# Fitting a minibinder to an IPExxxVDY family protein

A tryptophan offers its broad indole ring from a helix of our target, an IPExxxVDY family protein from a Flavobacteriales bacterium. Aromatic and charged side chains surround it.

Target sequence: MYTLPLKKYKSLQLEADIELDIITIHAQIPPHFMAWCLDDTFSSIFVRQPELFSVSLPKDTESNHVEYYWNDVELSGQMWLIENKGDKGFLYAPKPRPDFWILMKNMEERVELENWIKKIQSISTVQTAYIFPKSKHGKLFWLKALSHL

Starting minibinder, 69 residues: MSEEIRAAIRAFLEENRDDDEANFELAAQAWHAGDGEALEEINEIVQSGDFSPTLKLFVAIVAERNRRR

Predicted structure:
């Protein structure tokens, strides 16, 4: 029976499978520098993933983006640090474009978002940071491609 | 710090002058080891040499951070 619309099925799957807190960062530094700043500030352990985060952009263009990952095994929480600009384009093209994405799953016991935003905004190499509203998470087609979900 | 180690630090940085990530990793390793003498030597060489502004910023921040911990 193939009468269920494919768009509706995928939308229901996304809502059921992924609940994240998302932060955007504006900082004109390379991703290894950003990861160091976050590790120093939050005592995180961001590890650069050996494979790049690959996403399909329009016109069959595959763009590769640097990805760092932290698995907080004590709290069973996960965090990703992903560069918005890749070799062929952007994960999020509308301006103002963030430079980095922080994605968090099951981090509620460690992370108070308002406190985290203030600390990120205080990092000397960071221009600003924002909570990306949950109402806009559906615009991020690449969320299902995250490693280790 | 021995002159052999100082010379090795200088040789590594100059050999990798166009490889910011390699030189970043040297400084990050010295930071994690708590090796303040190595961090100061790295900072002196990078600041006085023709290295990228981004690397100069990083090593200055890390050396300053180390002086305060």
């Amino acid at each position: 029976m193939y009468t269920l619309p494919l768009k509706k099925y995928k939308s229901l799957q996304l809502e059921a499978d992924i609940e994240l807190d998302i932060i955007t960062i504006h900082a004109q530094i390379p991703p290894h520098f950003m990861a160091w700043c976050l590790d120093d500030t939050f005592s995180s352990i961001f590890v650069r993933q050996p494979e790049l985060f690959s996403v399909s952009l329009p016109k069959d263009t595959e763009s590769n983006h640097v990805e760092y990952y932290w698995n907080d095994v004590e709290l069973s929480g996960q965090m990703w640090l992903i560069e918005n600009k890749g070799d062929k384009g952007f994960l999020y093209a509308p301006k103002p474009r963030p430079d980095f994405w922080i994605l968090m799953k099951n981090m509620e016991e460690r992370v108070e978002l308002e406190n985290w935003i203030k600390k990120i905004q205080s990092i000397s190499t960071v221009q600003t940071a924002y909570i990306f509203p949950k109402s806009k998470h559906g615009k991020l087609f690449w969320l299902k491609a995250l490693s280790h979900l | 710090m021995s002159e052999e180690i100082r010379a090795a630090i200088r040789a590594f940085l100059e050999e990798n002058r166009d490889d910011d990530e390699a030189n970043f990793e040297l400084a990050a390793q010295a930071w994690h080891a708590g090796d303040g003498e190595a961090l100061e030597e790295i900072n002196e060489i990078v600041q006085s040499g023709d290295f990228s502004p981004t690397l100069k910023l990083f090593v200055a921040i890390v050396a300053e951070r180390n002086r305060r911990r």

All structures and binding effects described here are computed, and none has been measured.

At the start, the binder's helix 2 sets Phe24 against target His32 and Phe33, and Trp31 against Trp36. From helix 4, Thr54, Leu57, Phe58, Ile61 and Val62 together cover target Pro30, Phe33 and Trp36. Salt bridges join binder Glu21 to target Arg48, and binder Arg65 to target Asp40. Each step makes one swap in the best design so far.

## The aromatic patch

Problem: What happens if we swap valine 62 to phenylalanine, in helix 4?

Solution: Predicted affinity decreases sharply, so valine stays. Val62 rests against target Trp36, whereas the variant cannot be placed reliably. The ring is probably too bulky for this space.

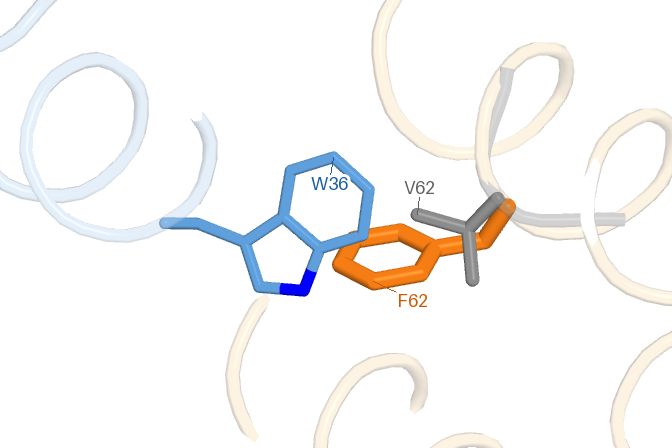
Valine 62 to phenylalanine, overlaid on the earlier complex near target Trp36, with the old side chain gray, the new orange and target residues blue. Dashes in these pictures mark polar contacts in a single prediction; the text goes by what most predictions agree on, which may be fewer bonds.

Problem: What about phenylalanine 58 to tyrosine, one turn away?

Solution: It ranks far higher and becomes the best design so far. The ring keeps target Phe33 but trades Trp36 for Pro30, and the binder shifts. Its Thr54 and Leu57 lose their contacts, while its Glu25 and His32 gain hydrogen bonds to target Tyr68 and Asp39, respectively. The benefit may come from this reseating, since the added hydroxyl shows no hydrogen bond to the target.

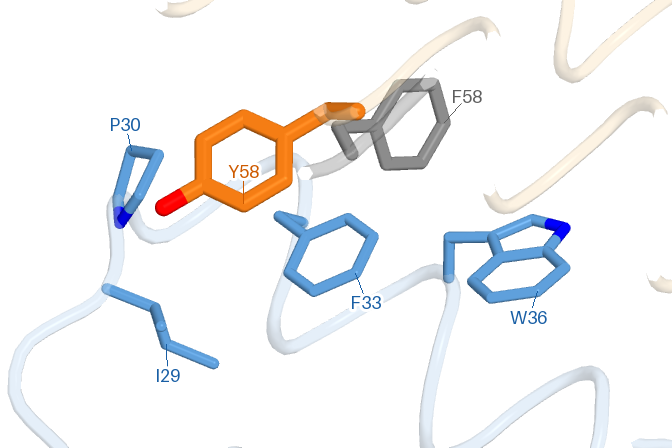
Phenylalanine 58 to tyrosine, with target Pro30, Phe33 and Trp36.

Problem: How does tryptophan 31 to phenylalanine fare, in helix 2?

Solution: Predicted affinity is lower, and tryptophan remains. The smaller ring still meets target Trp36 and Asp40, but both newly gained hydrogen bonds disappear. The indole may help position helix 2.

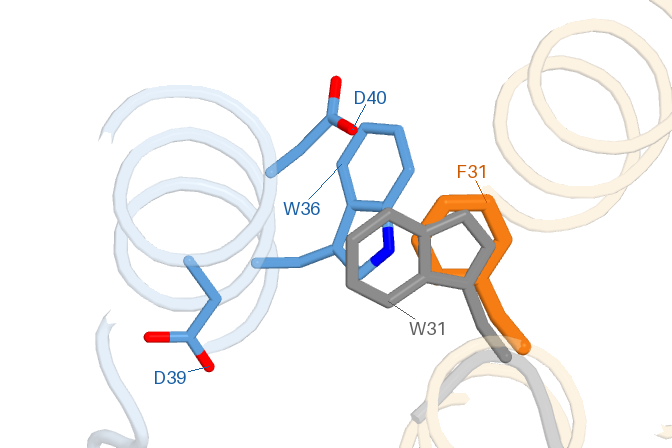
Tryptophan 31 to phenylalanine, with target Trp36, Asp39 and Asp40.

## Along helix 2

Problem: What follows from swapping glutamate 25 to glutamine?

Solution: Predicted affinity increases, and Gln25 joins Tyr58 in the best design so far. Both glutamate and glutamine hydrogen-bond to target Tyr68, so the contacts do not explain the gain. Perhaps a neutral amide is easier to withdraw from water.

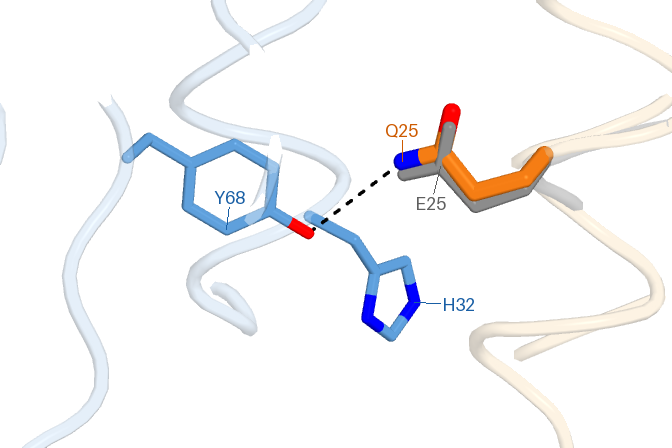
Glutamate 25 to glutamine, with target His32 and Tyr68.

Problem: Suppose we reverse a charge, with glutamate 21 to arginine?

Solution: The variant ranks far lower and is dropped. Glu21 pairs with target Arg48, hydrogen-bonds to Tyr68 and leans on target His32. With arginine, no dependable complex emerges, plausibly because two positive charges would meet.

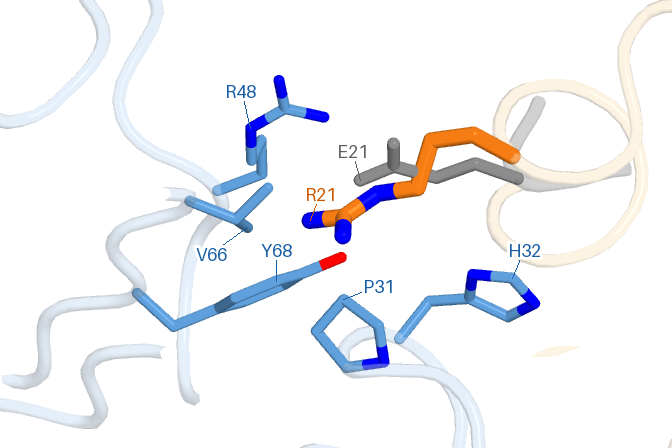
Glutamate 21 to arginine, overlaid on the earlier complex near target His32, Arg48 and Tyr68.

Problem: What does phenylalanine 24 to histidine do?

Solution: It greatly decreases predicted affinity, so we keep phenylalanine. Phe24 nestles among target His32, Phe33 and Trp36, while histidine leaves the binder's placement uncertain. A smaller, more polar ring probably suits this aromatic cluster poorly.

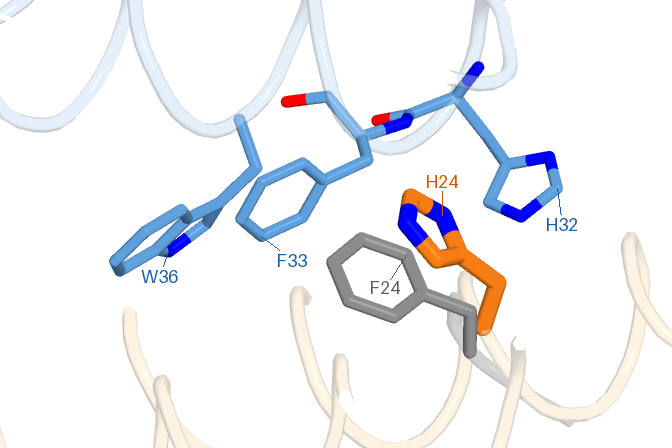
Phenylalanine 24 to histidine, overlaid on the earlier complex near target His32, Phe33 and Trp36.

Problem: Where does alanine 28 to threonine rank?

Solution: About level, and alanine stays. Ala28 only grazes target Trp36. Threonine makes fuller contact, but binder Gln25 loses its bond to Tyr68, and the two effects may cancel.

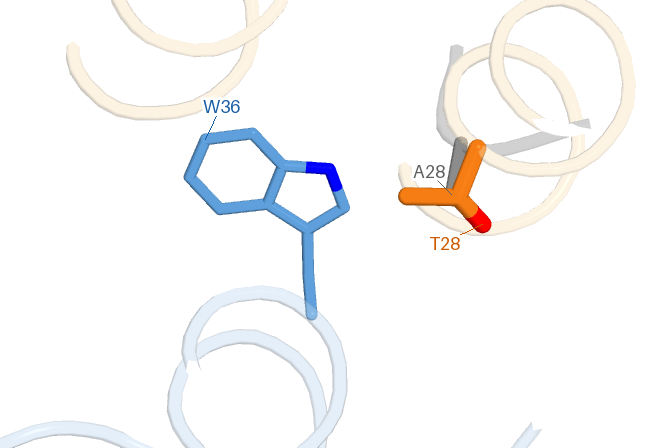
Alanine 28 to threonine, with target Trp36.

Problem: What would you expect from glutamate 21 to proline?

Solution: Predicted affinity is far lower, and the swap is discarded. No trustworthy arrangement is found. Proline cannot reproduce glutamate's bonds to target Arg48 and Tyr68, and it may also distort the backbone.

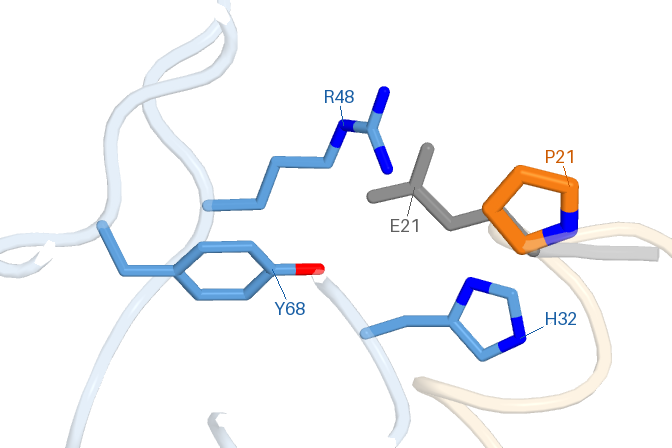
Glutamate 21 to proline, with target His32, Arg48 and Tyr68.

Problem: And glutamate 21 to histidine?

Solution: This too ranks far lower, leaving glutamate in place. Histidine finds no lasting partner, the binder moves, and its Gln25 lets go of target Tyr68. Glutamate's link to target Arg48 seems to anchor this end of the helix.

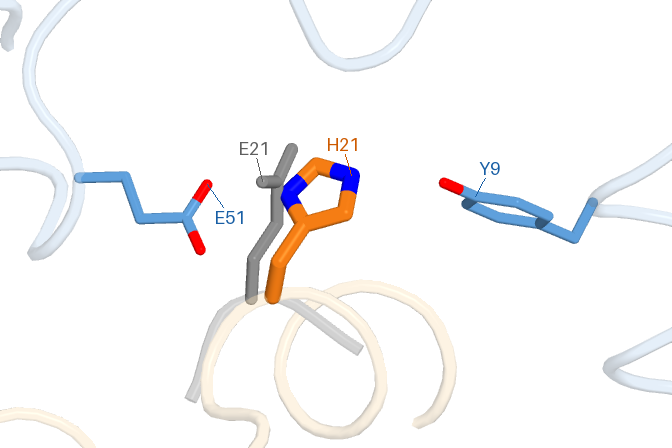
Glutamate 21 to histidine, with the old binder overlaid on the new arrangement and target Tyr9 and Glu51 drawn.

## Around target Trp36 and Asp39

Problem: How does valine 62 to isoleucine compare?

Solution: Predicted affinity is essentially unchanged, so valine remains. Either branched side chain lies against target Trp36. There appears to be room for one more carbon, though not for the ring tried earlier.

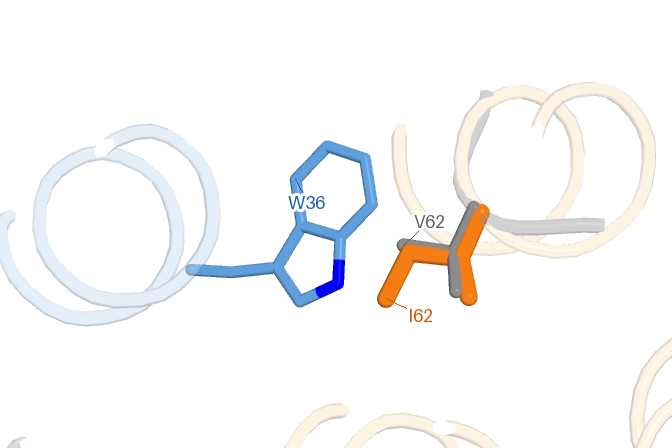
Valine 62 to isoleucine, with target Trp36.

Problem: What comes of alanine 28 to glutamate?

Solution: Predicted affinity decreases steeply, and alanine is retained. Its light touch on target Trp36 gives way to an unresolved complex. Since threonine is tolerated, the likely trouble is glutamate's length, or its charge near target Asp39.

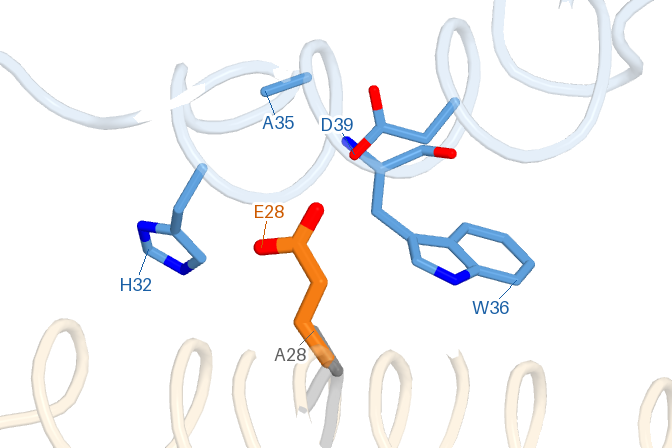
Alanine 28 to glutamate, overlaid on the earlier complex near target His32, Ala35, Trp36 and Asp39.

Problem: What if we swap the binder's histidine 32 to phenylalanine?

Solution: The design ranks much lower and is set aside. Histidine touches target Asp39 and Ile45 and hydrogen-bonds to the aspartate. Phenylalanine still touches Asp39 but cannot make that bond, which may be why the binder shifts. Its Gln25 also loses target Tyr68, and its Arg65 no longer lies snugly against Asp40.

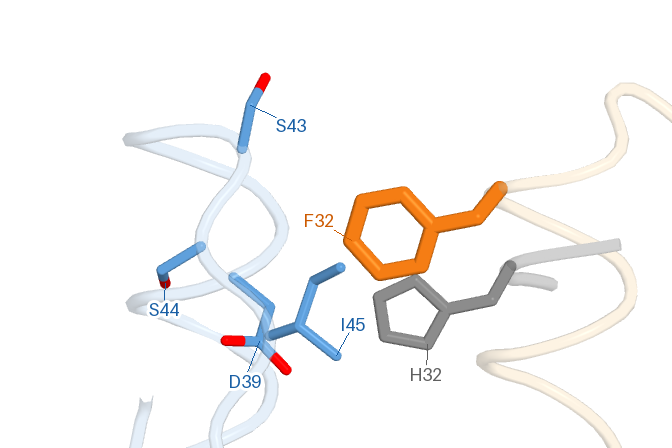
Binder histidine 32 to phenylalanine, with target Asp39, Ser44 and Ile45.

## The polar rim and the core beside it

Problem: What is the effect of glutamine 25 to valine?

Solution: Predicted affinity is much lower, so glutamine stays. The hydrogen bond to target Tyr68 vanishes, and no stable contact replaces it. Valine presumably lacks the reach and polarity that glutamate and glutamine share.

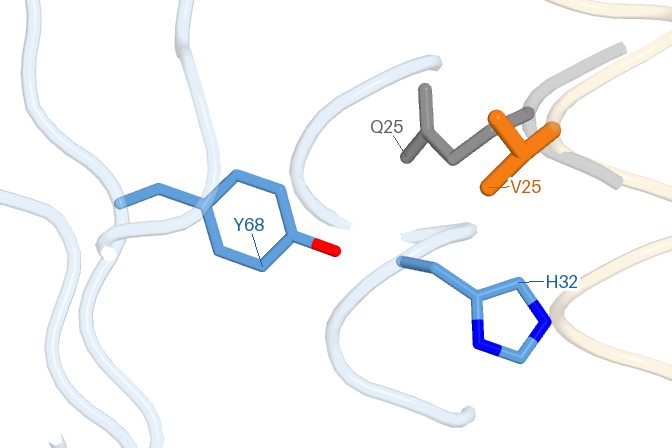
Glutamine 25 to valine, with target His32 and Tyr68.

Problem: Back on helix 4, how does isoleucine 61 to tyrosine fare?

Solution: It ranks far lower and is not kept. Tyrosine preserves the contacts with target Phe33 and Trp36 and adds a hydrogen bond to Ser124, but binder Gln25 loses Tyr68. Accommodating the large ring may disturb the fit across the interface.

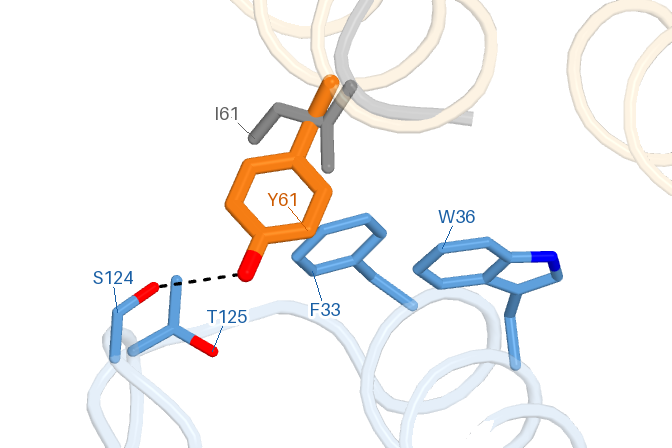
Isoleucine 61 to tyrosine, with target Phe33, Trp36 and Ser124.

Problem: What about the binder's histidine 32 to serine?

Solution: Predicted affinity decreases greatly, and histidine remains. Contact with target Asp39 and Ile45 is lost, as is the bond from binder Gln25 to Tyr68. Serine is polar but probably too short. Taken with phenylalanine, it suggests that this position needs both reach and a hydrogen-bond donor.

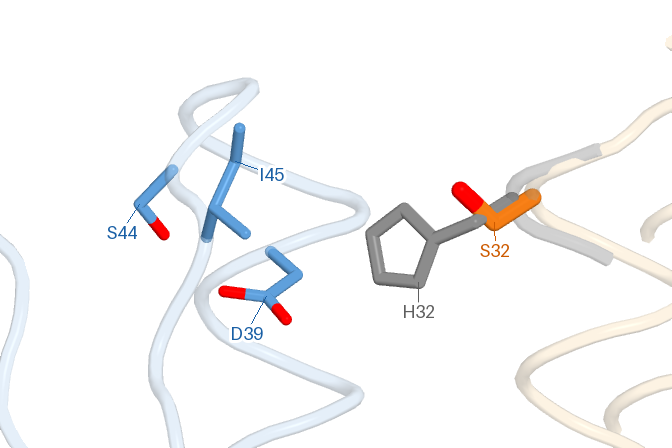
Binder histidine 32 to serine, with target Asp39, Ser44 and Ile45.

Problem: Where would you place isoleucine 61 to valine?

Solution: It ranks about the same, and we continue with isoleucine. Both sit against target Phe33 and Trp36, so the extra carbon seems to contribute little.

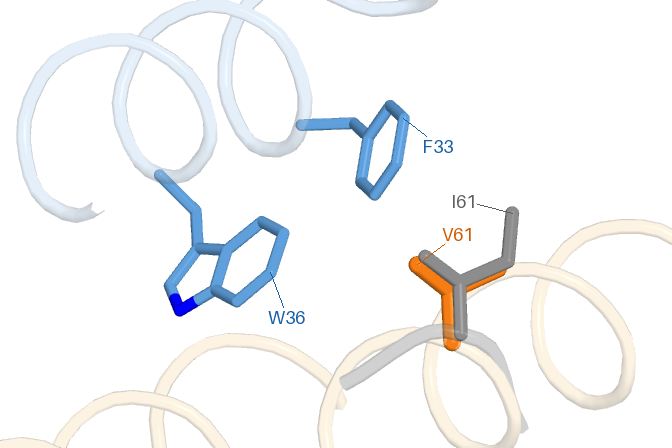
Isoleucine 61 to valine, with target Phe33 and Trp36.

Problem: What happens with glutamine 25 to proline?

Solution: Predicted affinity is far lower, and glutamine is kept. The amide that bonds to target Tyr68 is gone, and the binder has no clear placement. Lacking a backbone amide hydrogen, proline may also disrupt helix 2.

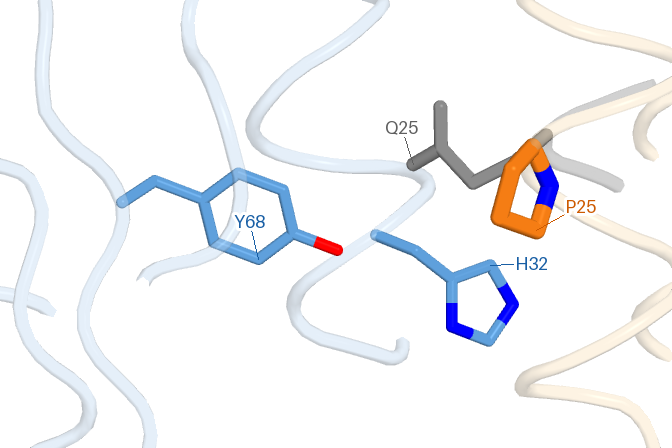
Glutamine 25 to proline, overlaid on the earlier complex near target His32 and Tyr68.

Problem: How does tryptophan 31 to tyrosine turn out?

Solution: The variant ranks lower, so tryptophan stays. Tyrosine retains target Trp36 and Asp40 and adds a hydrogen bond to the latter. However, binder His32 loses its bond to Asp39, Ile61 parts from Trp36, and Arg65 loses its close fit against Asp40. As with phenylalanine, a single ring seems to support the neighbouring contacts less well.

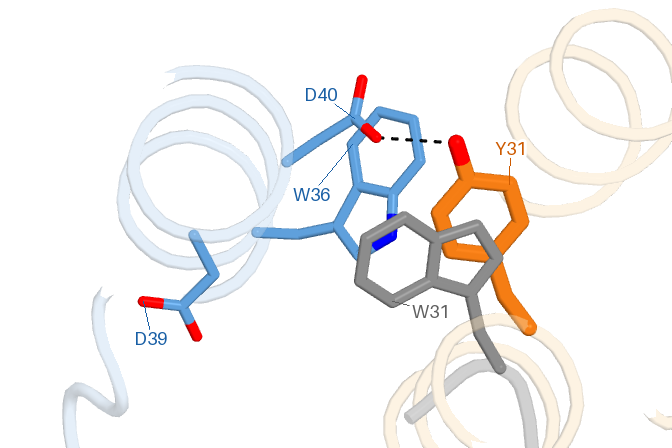
Tryptophan 31 to tyrosine, with target Trp36, Asp39 and Asp40.

Problem: What do you expect from glutamate 21 to aspartate?

Solution: Predicted affinity decreases sharply, and glutamate remains. Aspartate still bonds to target Arg48 and Tyr68, but contact with target His32 is lost, the binder shifts, and its Gln25 releases Tyr68. The shorter acid may reach its partners only by pulling the helix out of position.

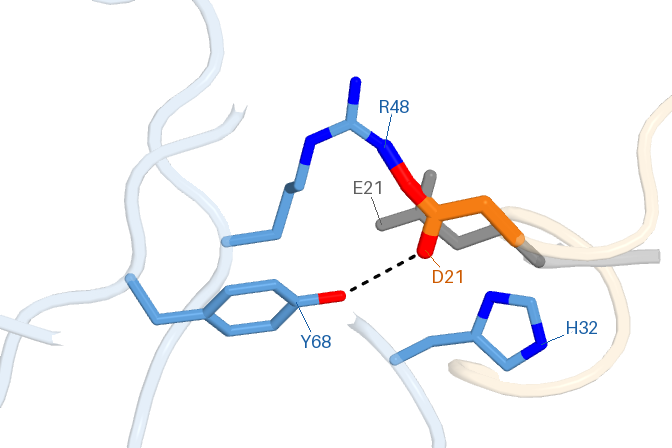
Glutamate 21 to aspartate, with target His32, Arg48 and Tyr68.

## The whole interface

The best design overall carries phenylalanine 58 to tyrosine and glutamate 25 to glutamine. It ranks far higher than the start, and its interface is predicted with confidence.

Final sequence: MSEEIRAAIRAFLEENRDDDEANFQLAAQAWHAGDGEALEEINEIVQSGDFSPTLKLYVAIVAERNRRR

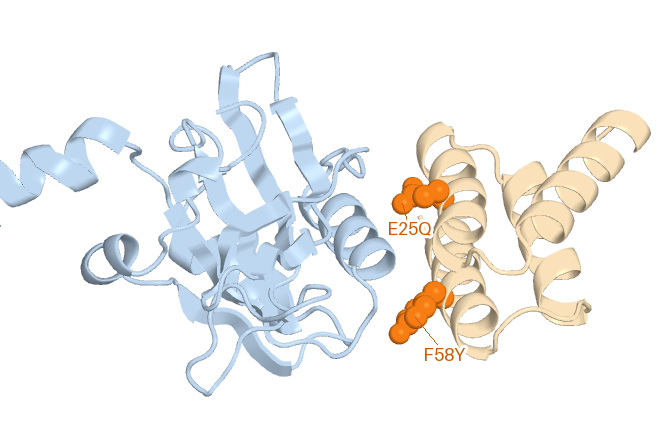
The final complex, with the target pale blue, the binder pale orange and the changed side chains, Gln25 and Tyr58, as orange spheres.

The predictions favor a largely hydrophobic cover over target Pro30, Phe33 and Trp36. On the binder, that means phenylalanine at 24, tryptophan at 31, tyrosine at 58, and valine or isoleucine at 61 and 62, with a small neutral residue at 28.

Around this core, they favor polar side chains of suitable length: glutamate at 21 for target Arg48 and Tyr68, glutamine at 25 for Tyr68, and histidine at 32 for Asp39. Binder Arg65 pairs with target Asp40, though no step tests it.

They disfavor aromatic rings at 61 and 62, smaller rings at 24 and 31, glutamate at 28, valine or proline at 25, phenylalanine or serine at 32, and every replacement tried at 21, even aspartate. They also caution against gaining one hydrogen bond at the expense of those already made to target Tyr68 and Asp39.